Client: The target is dihydrodipicolinate reductase from Pseudomonadota.

Target sequence: MPRIPSSGLAVTLAIFLGVLSRQSQAQEALSGDQVRALITGNTLQGSFMANPLTMVFYADGVVRGSIGMTGSDDGTWEIEDDNYCNQWVTYFSGVRRCYQWVRQGDGYLLKNVDSFRVRNIQGRIEKGKPKGY

Starting minibinder: MKTEEEKQEELEKKMAELQKEFVKKVKGKKLTKAERKKILLEILDENDVEPSDDLVDEFLDMFPDKID

Consultant: Every structure and every effect on binding here is a computed prediction, not a measurement.

Client: The first round is I67F, at a binder loop residue with no steady hold on the target. Summarise the consequence for binding.

Consultant: Predicted binding is essentially unaltered, so the starting design remains the parent. The phenylalanine finds no lasting partner either, which probably explains it.

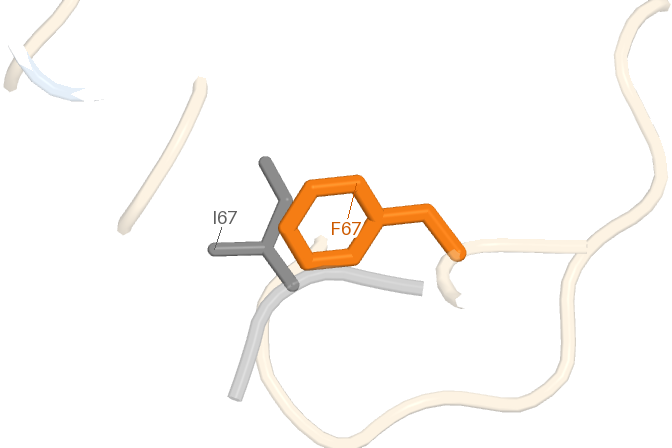
I67F, with the old binder overlaid on the new pose, the old side chain gray and the new orange; target residues, elsewhere blue, are too distant to appear. These views use one predicted model apiece and draw its polar contacts as dashes; the description keeps to bonds found in a majority of the models.

Client: How would binding shift with Q8E and Q19I? Q8 rests against the target's R119, while Q19 lies against its M69 and hydrogen-bonds to N51 and the M69 backbone.

Consultant: It would likely weaken greatly, and no reliable bound arrangement emerges. Isoleucine cannot make glutamine's side-chain hydrogen bonds, a plausible cause, though this round cannot separate the mutations.

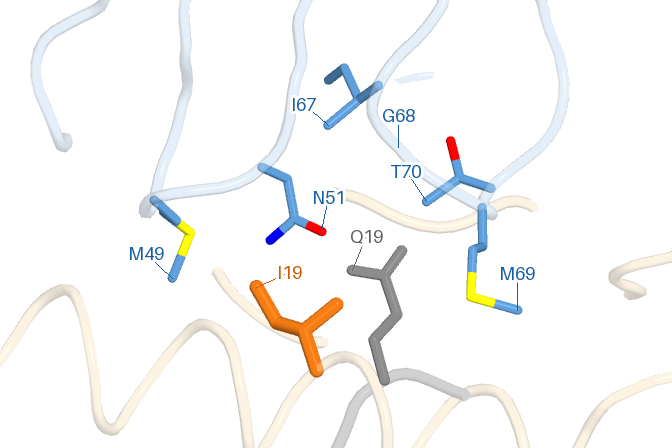
Q19I among target residues including N51 and M69.

Client: Describe how E58T compares with the parent. E58 touches the target's F48, M49 and R119, salt-bridges R97 and hydrogen-bonds to the R119 backbone.

Consultant: It is predicted to bind far more weakly, with no dependable placement. Threonine is short and neutral, so it presumably cannot replace a carboxylate reaching both R97 and that backbone.

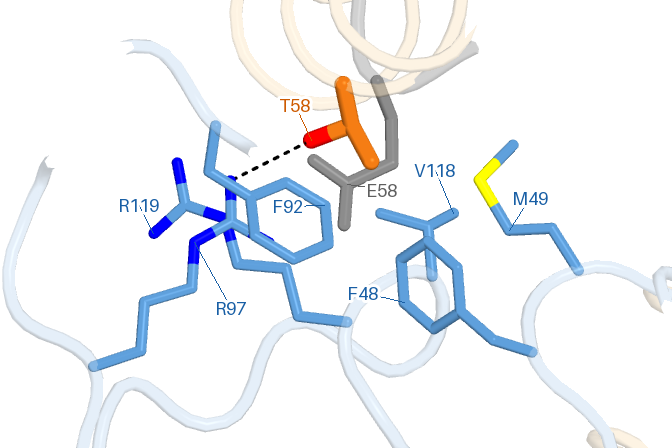
E58T with the target's F48, M49, R97 and R119.

Client: What does K2L do? K2 sits in the binder's opening loop, without stable target contact.

Consultant: Expected binding stays about the same. Leucine also remains clear of the target, and the mutation is not kept.

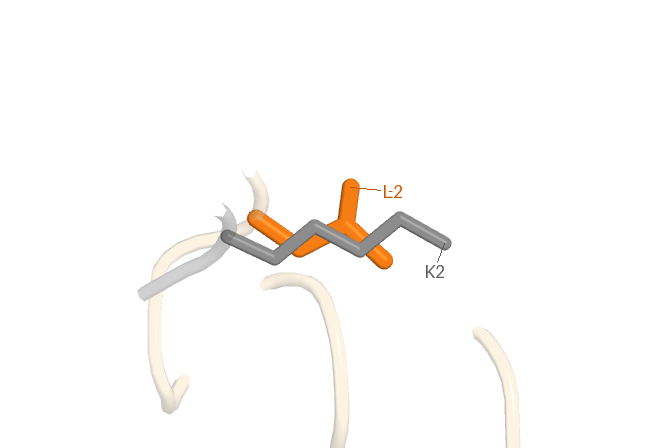
K2L, with no target residue near enough to draw.

Client: What if the binder takes on L55F and D61T in helix 3? L55 meets the target's M49 and R119; D61 leans on its F92, with a hydrogen bond between their backbones.

Consultant: Binding would probably fall sharply, and the complex becomes too uncertain to read. The larger ring may crowd the site, or branched threonine may strain the helix, but neither is tested alone.

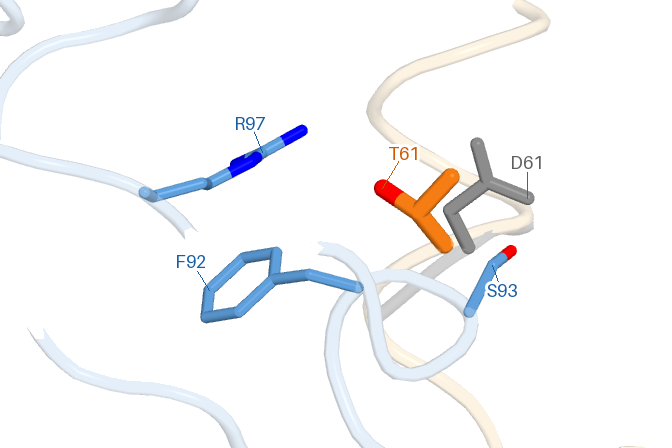
D61T beside the target's F92, S93 and R97.

Client: How does E58D with D61A compare? These change the binder's partners for target R97 and F92, respectively.

Consultant: It is modelled as binding much more weakly, without a trustworthy pose. Aspartate keeps the charge but shortens the reach, which may matter, although D61A could contribute too.

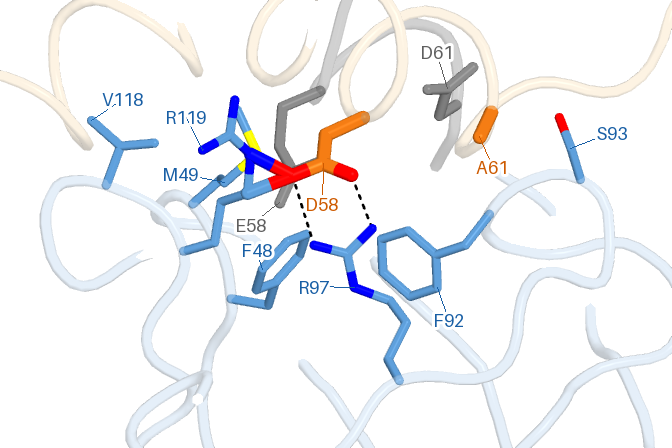
E58D and D61A near the target's F92, R97 and R119.

Client: Summarise Q8E alone, at the helix 1 glutamine lying against the target's R119.

Consultant: Enhanced binding is predicted, and this becomes the parent. E8 forms a salt bridge with R119, and binder F59 now touches target M49. Charge pairing probably explains the gain, which also points to Q19I as the trouble in the earlier pair.

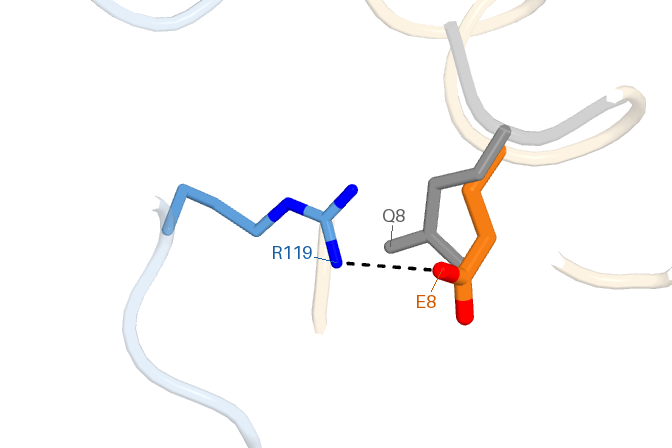
Q8E next to the target's R119.

Client: How would binding move with E10L? This helix 1 glutamate has no consistent target partner.

Consultant: It would likely weaken severely, leaving no credible docked structure. Interface contacts do not explain this result.

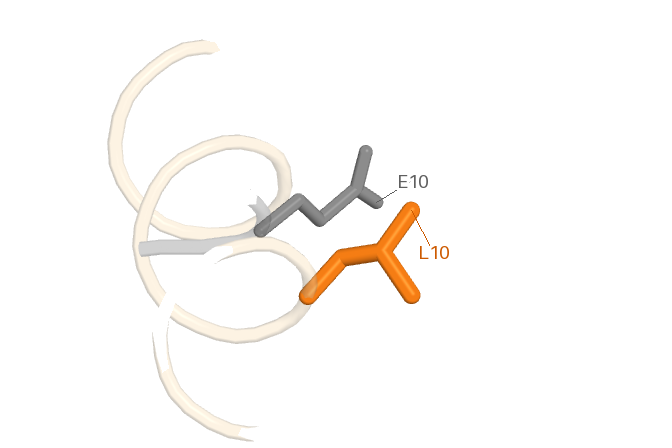
E10L, with no target residue within drawing range.

Client: Compare K20I plus E58M with the parent. K20 touches the target's M69, and E58 holds its R97 and R119 backbone.

Consultant: The variant is expected to bind far more weakly. I20 still meets M69, and M58 lies against target M49, R117, V118 and R119, but without glutamate's polar links. Binder F59 and D61 also lose their packing. The missing carboxylate is my suspect, though K20I is not cleared.

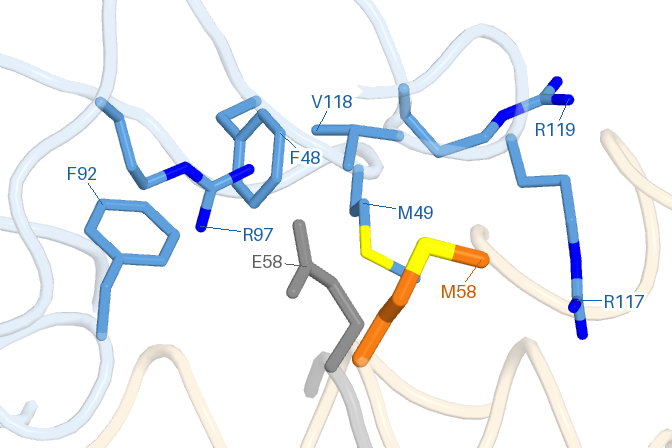
E58M amid the target's M49, R97, R117, V118 and R119.

Client: What follows from L55Y with M62L? L55 contacts the target's M49 and R119, while M62 nestles among its F48, N51, I67 and T70.

Consultant: A large predicted loss. Y55 keeps the same partners, and L62 exchanges N51 and T70 for target F92. Binder E8 and E12 lose their salt bridges to R119, while E58 gains one. That rearrangement may be costly, whichever mutation causes it.

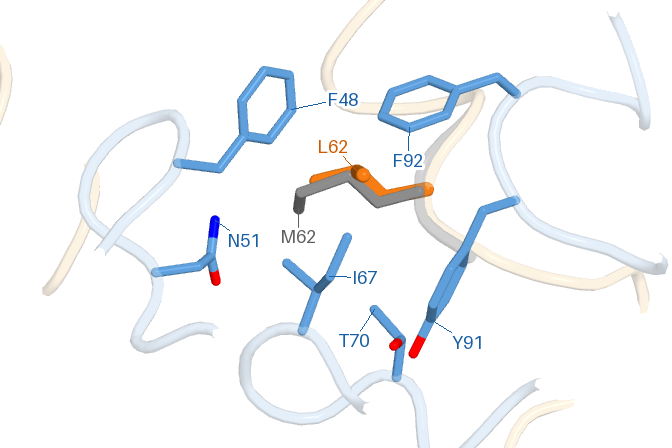
M62L with the target's F48, N51, I67, T70 and F92.

Client: Would E12D shift binding? E12, in helix 1, touches the target's M49 and salt-bridges its R119.

Consultant: It would likely weaken. D12 keeps both interactions, but binder E58 loses its grip on R119, including the backbone hydrogen bond. Perhaps the shorter acid draws the arginine out of position.

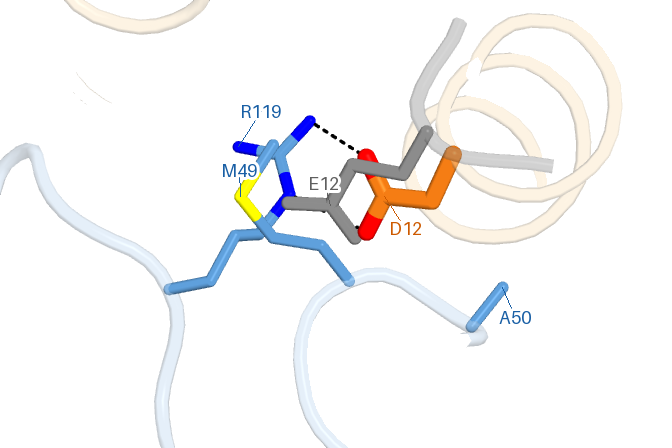
E12D beside the target's M49, A50 and R119.

Client: Describe the variant with F59Y and I67F. Binder F59 touches target M49, while binder I67 has no regular partner.

Consultant: It is predicted to bind more tightly and becomes the parent. Y59 stays on M49, F67 reaches target T70, and binder P64 meets target T90. Broader packing may help. I67F alone changed little earlier, but without a lone F59Y variant the credit belongs to the pair.

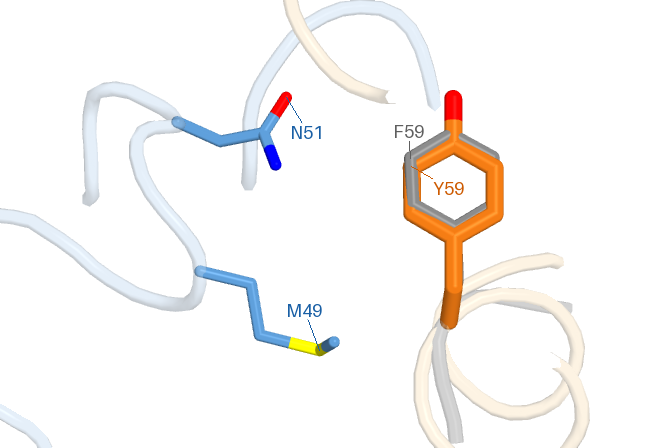
F59Y near the target's M49 and N51.

Client: Sum up E8D with F63D. E8 pairs with the target's R119, and F63, in a binder loop, rests on target T70.

Consultant: Computed binding is greatly reduced, with no convincing pose. A shorter acid might reach R119 poorly, and replacing a ring with a charge might spoil the packing at T70.

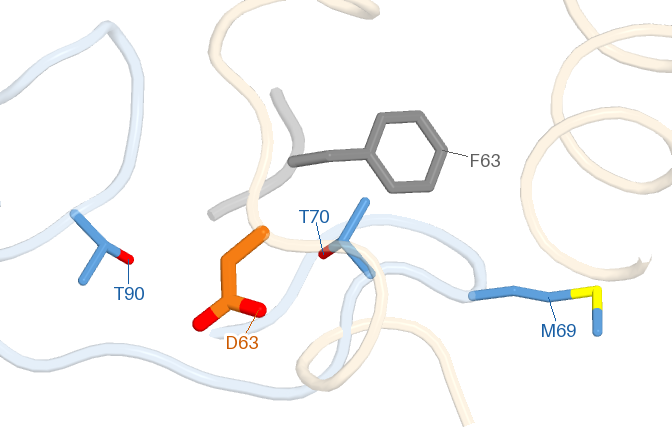
F63D overlaid on the earlier design's pose, with the target's M69, T70 and T90.

Client: How would binding respond to E12D plus M62I? E12 engages target M49 and R119; M62 now touches target F48, N51, I67, T70 and F92.

Consultant: It would probably drop steeply. D12 retains its partners, and I62 loses only N51. E12D alone cost less in the previous parent, suggesting that branched isoleucine fits less well than flexible methionine.

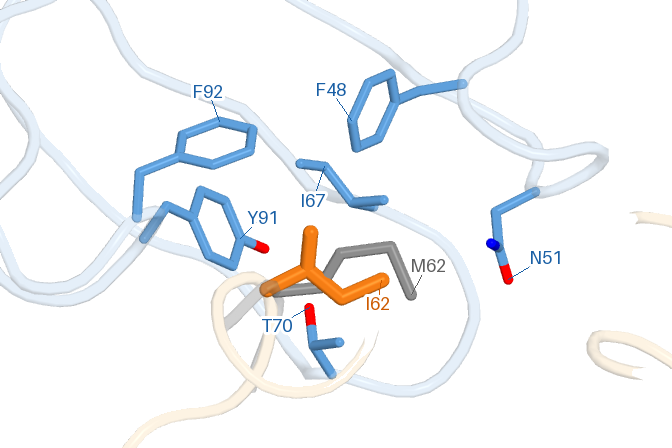
M62I among the target's F48, N51, I67, T70 and F92.

Client: Set E12D with E58D against the parent. These glutamates salt-bridge the target's R119 and R97, respectively.

Consultant: Much weaker binding is predicted. Both bridges survive, but D58, while touching target V118, no longer reaches F48, M49 or the R119 backbone. Charge alone seems insufficient without glutamate's length.

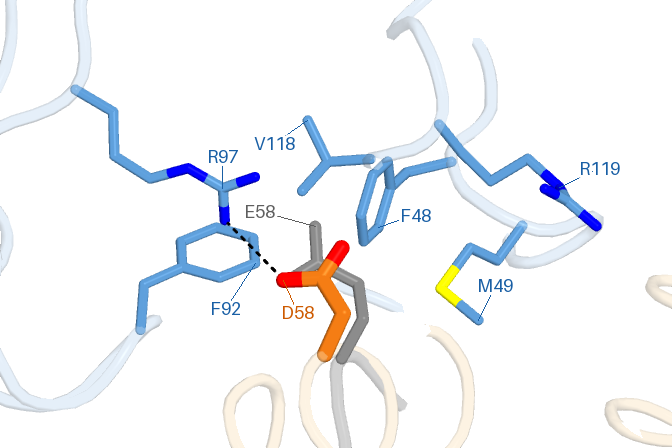
E58D with the target's F48, M49, R97, V118 and R119.

Client: What is the consequence of E12F and P64N? E12 contacts target M49 and R119, and the loop residue P64 sits against target T90.

Consultant: Expected binding is heavily reduced. F12 touches the same residues but cannot form a salt bridge, and N64 only grazes target S93. Binder Q19, D61 and M62 also lose some packing. Either the lost charge or a looser loop could be responsible.

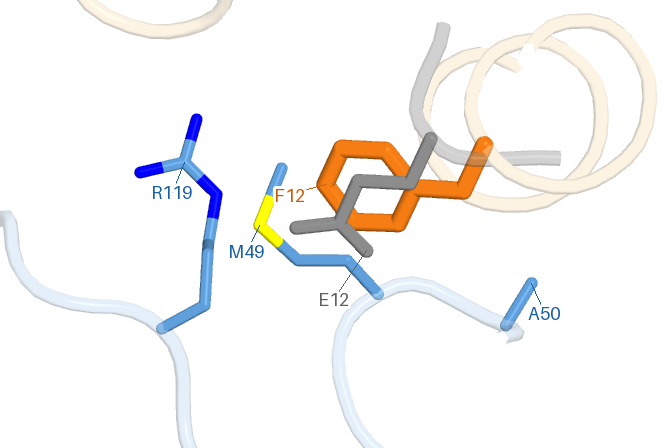
E12F beside the target's M49, A50 and R119.

Client: How would K20P with D61S shift things? K20 lies against the target's M69, and D61 has packing and a backbone hydrogen bond with its F92.

Consultant: Binding would probably strengthen, and both mutations pass into the parent. P20 and S61 preserve those interactions, and a backbone bond needs no particular side chain. The contacts do not explain the gain or show which mutation supplies it, and proline usually disfavours a helix.

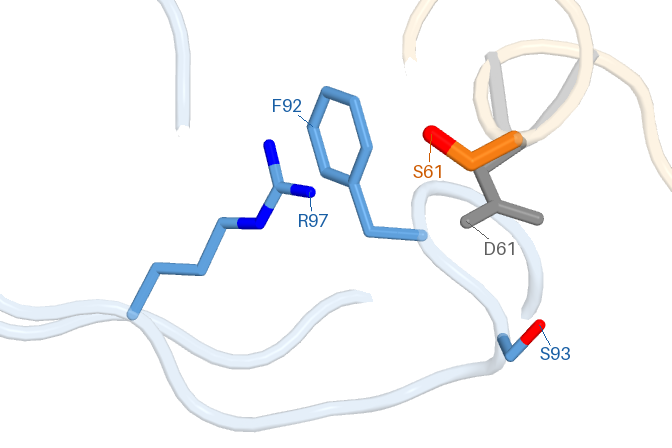
D61S near the target's F92, S93 and R97.

Client: How does E12D alone compare with this parent? E12 still meets target M49 and pairs with R119.

Consultant: It is predicted to bind more weakly. D12 holds both contacts, but binder L55 slips off R119. Again, the shorter acid seems to disturb the arginine's other partners.

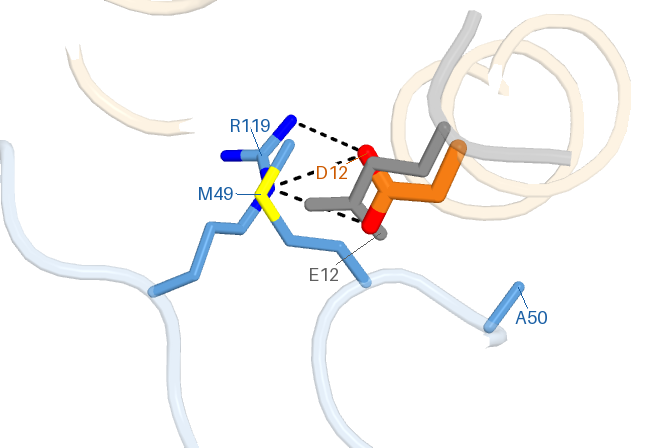
E12D with the target's M49, A50 and R119.

Client: Summarise E58H with F67L. E58 bonds to the target's R97 and R119 backbone while touching F48, M49 and V118; F67 rests on target T70.

Consultant: Predicted binding is far lower. L67 keeps T70, while H58 touches M49 and hydrogen-bonds to the target's R117 backbone, without the R97 bridge. Binder D54 and L55 lose some packing too. Losing glutamate is the likelier cause, given the other variants at 58.

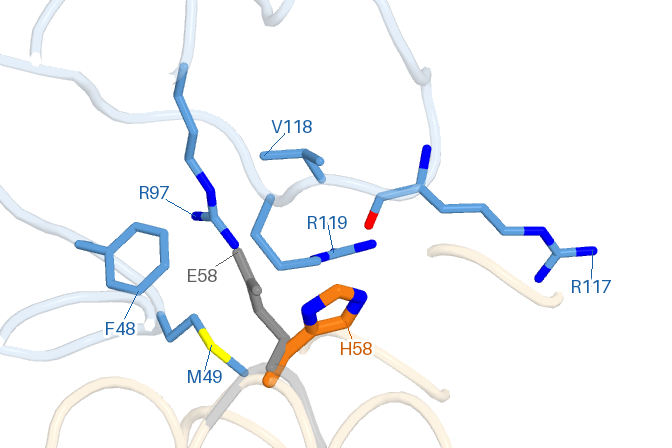
E58H among the target's M49, R97, R117 and R119.

Client: Which design comes out best overall?

Consultant: The one carrying Q8E, K20P, F59Y, D61S and I67F. It is predicted to bind far better than the start, with a confidently modelled interface.

Final sequence: MKTEEEKEEELEKKMAELQPEFVKKVKGKKLTKAERKKILLEILDENDVEPSDDLVDEYLSMFPDKFD

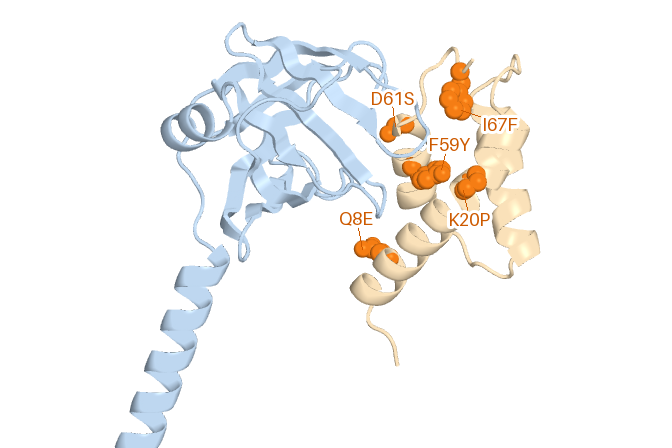
The whole final complex, with the target pale blue, the binder pale orange and side chains that differ from the start as orange spheres.

Client: So what does this target want from a binder?

Consultant: The predictions favor long acidic side chains facing its arginines. Binder E58 reaches target R97 and the R119 backbone, while binder E8 and E12 pair with the R119 side chain. Binder D54 pairs with target R117, though it is never varied.

Around those charges, they favor close packing: binder L55 and Y59 on target M49, flexible M62 against target F48 and I67, aromatic F63 and F67 on target T70, and P64 on target T90. Binder Q19 supplies hydrogen bonds to target N51 and the M69 backbone. Binder P20 and S61, against target M69 and F92, are supported only as a pair.

They argue against replacing binder E58 or shortening E12, even with the charge preserved. Substituting binder Q19, L55, M62, F63 or P64 also looks risky, although that evidence comes from combined mutations. And as E10L suggests, a position without target contacts is not automatically safe to change.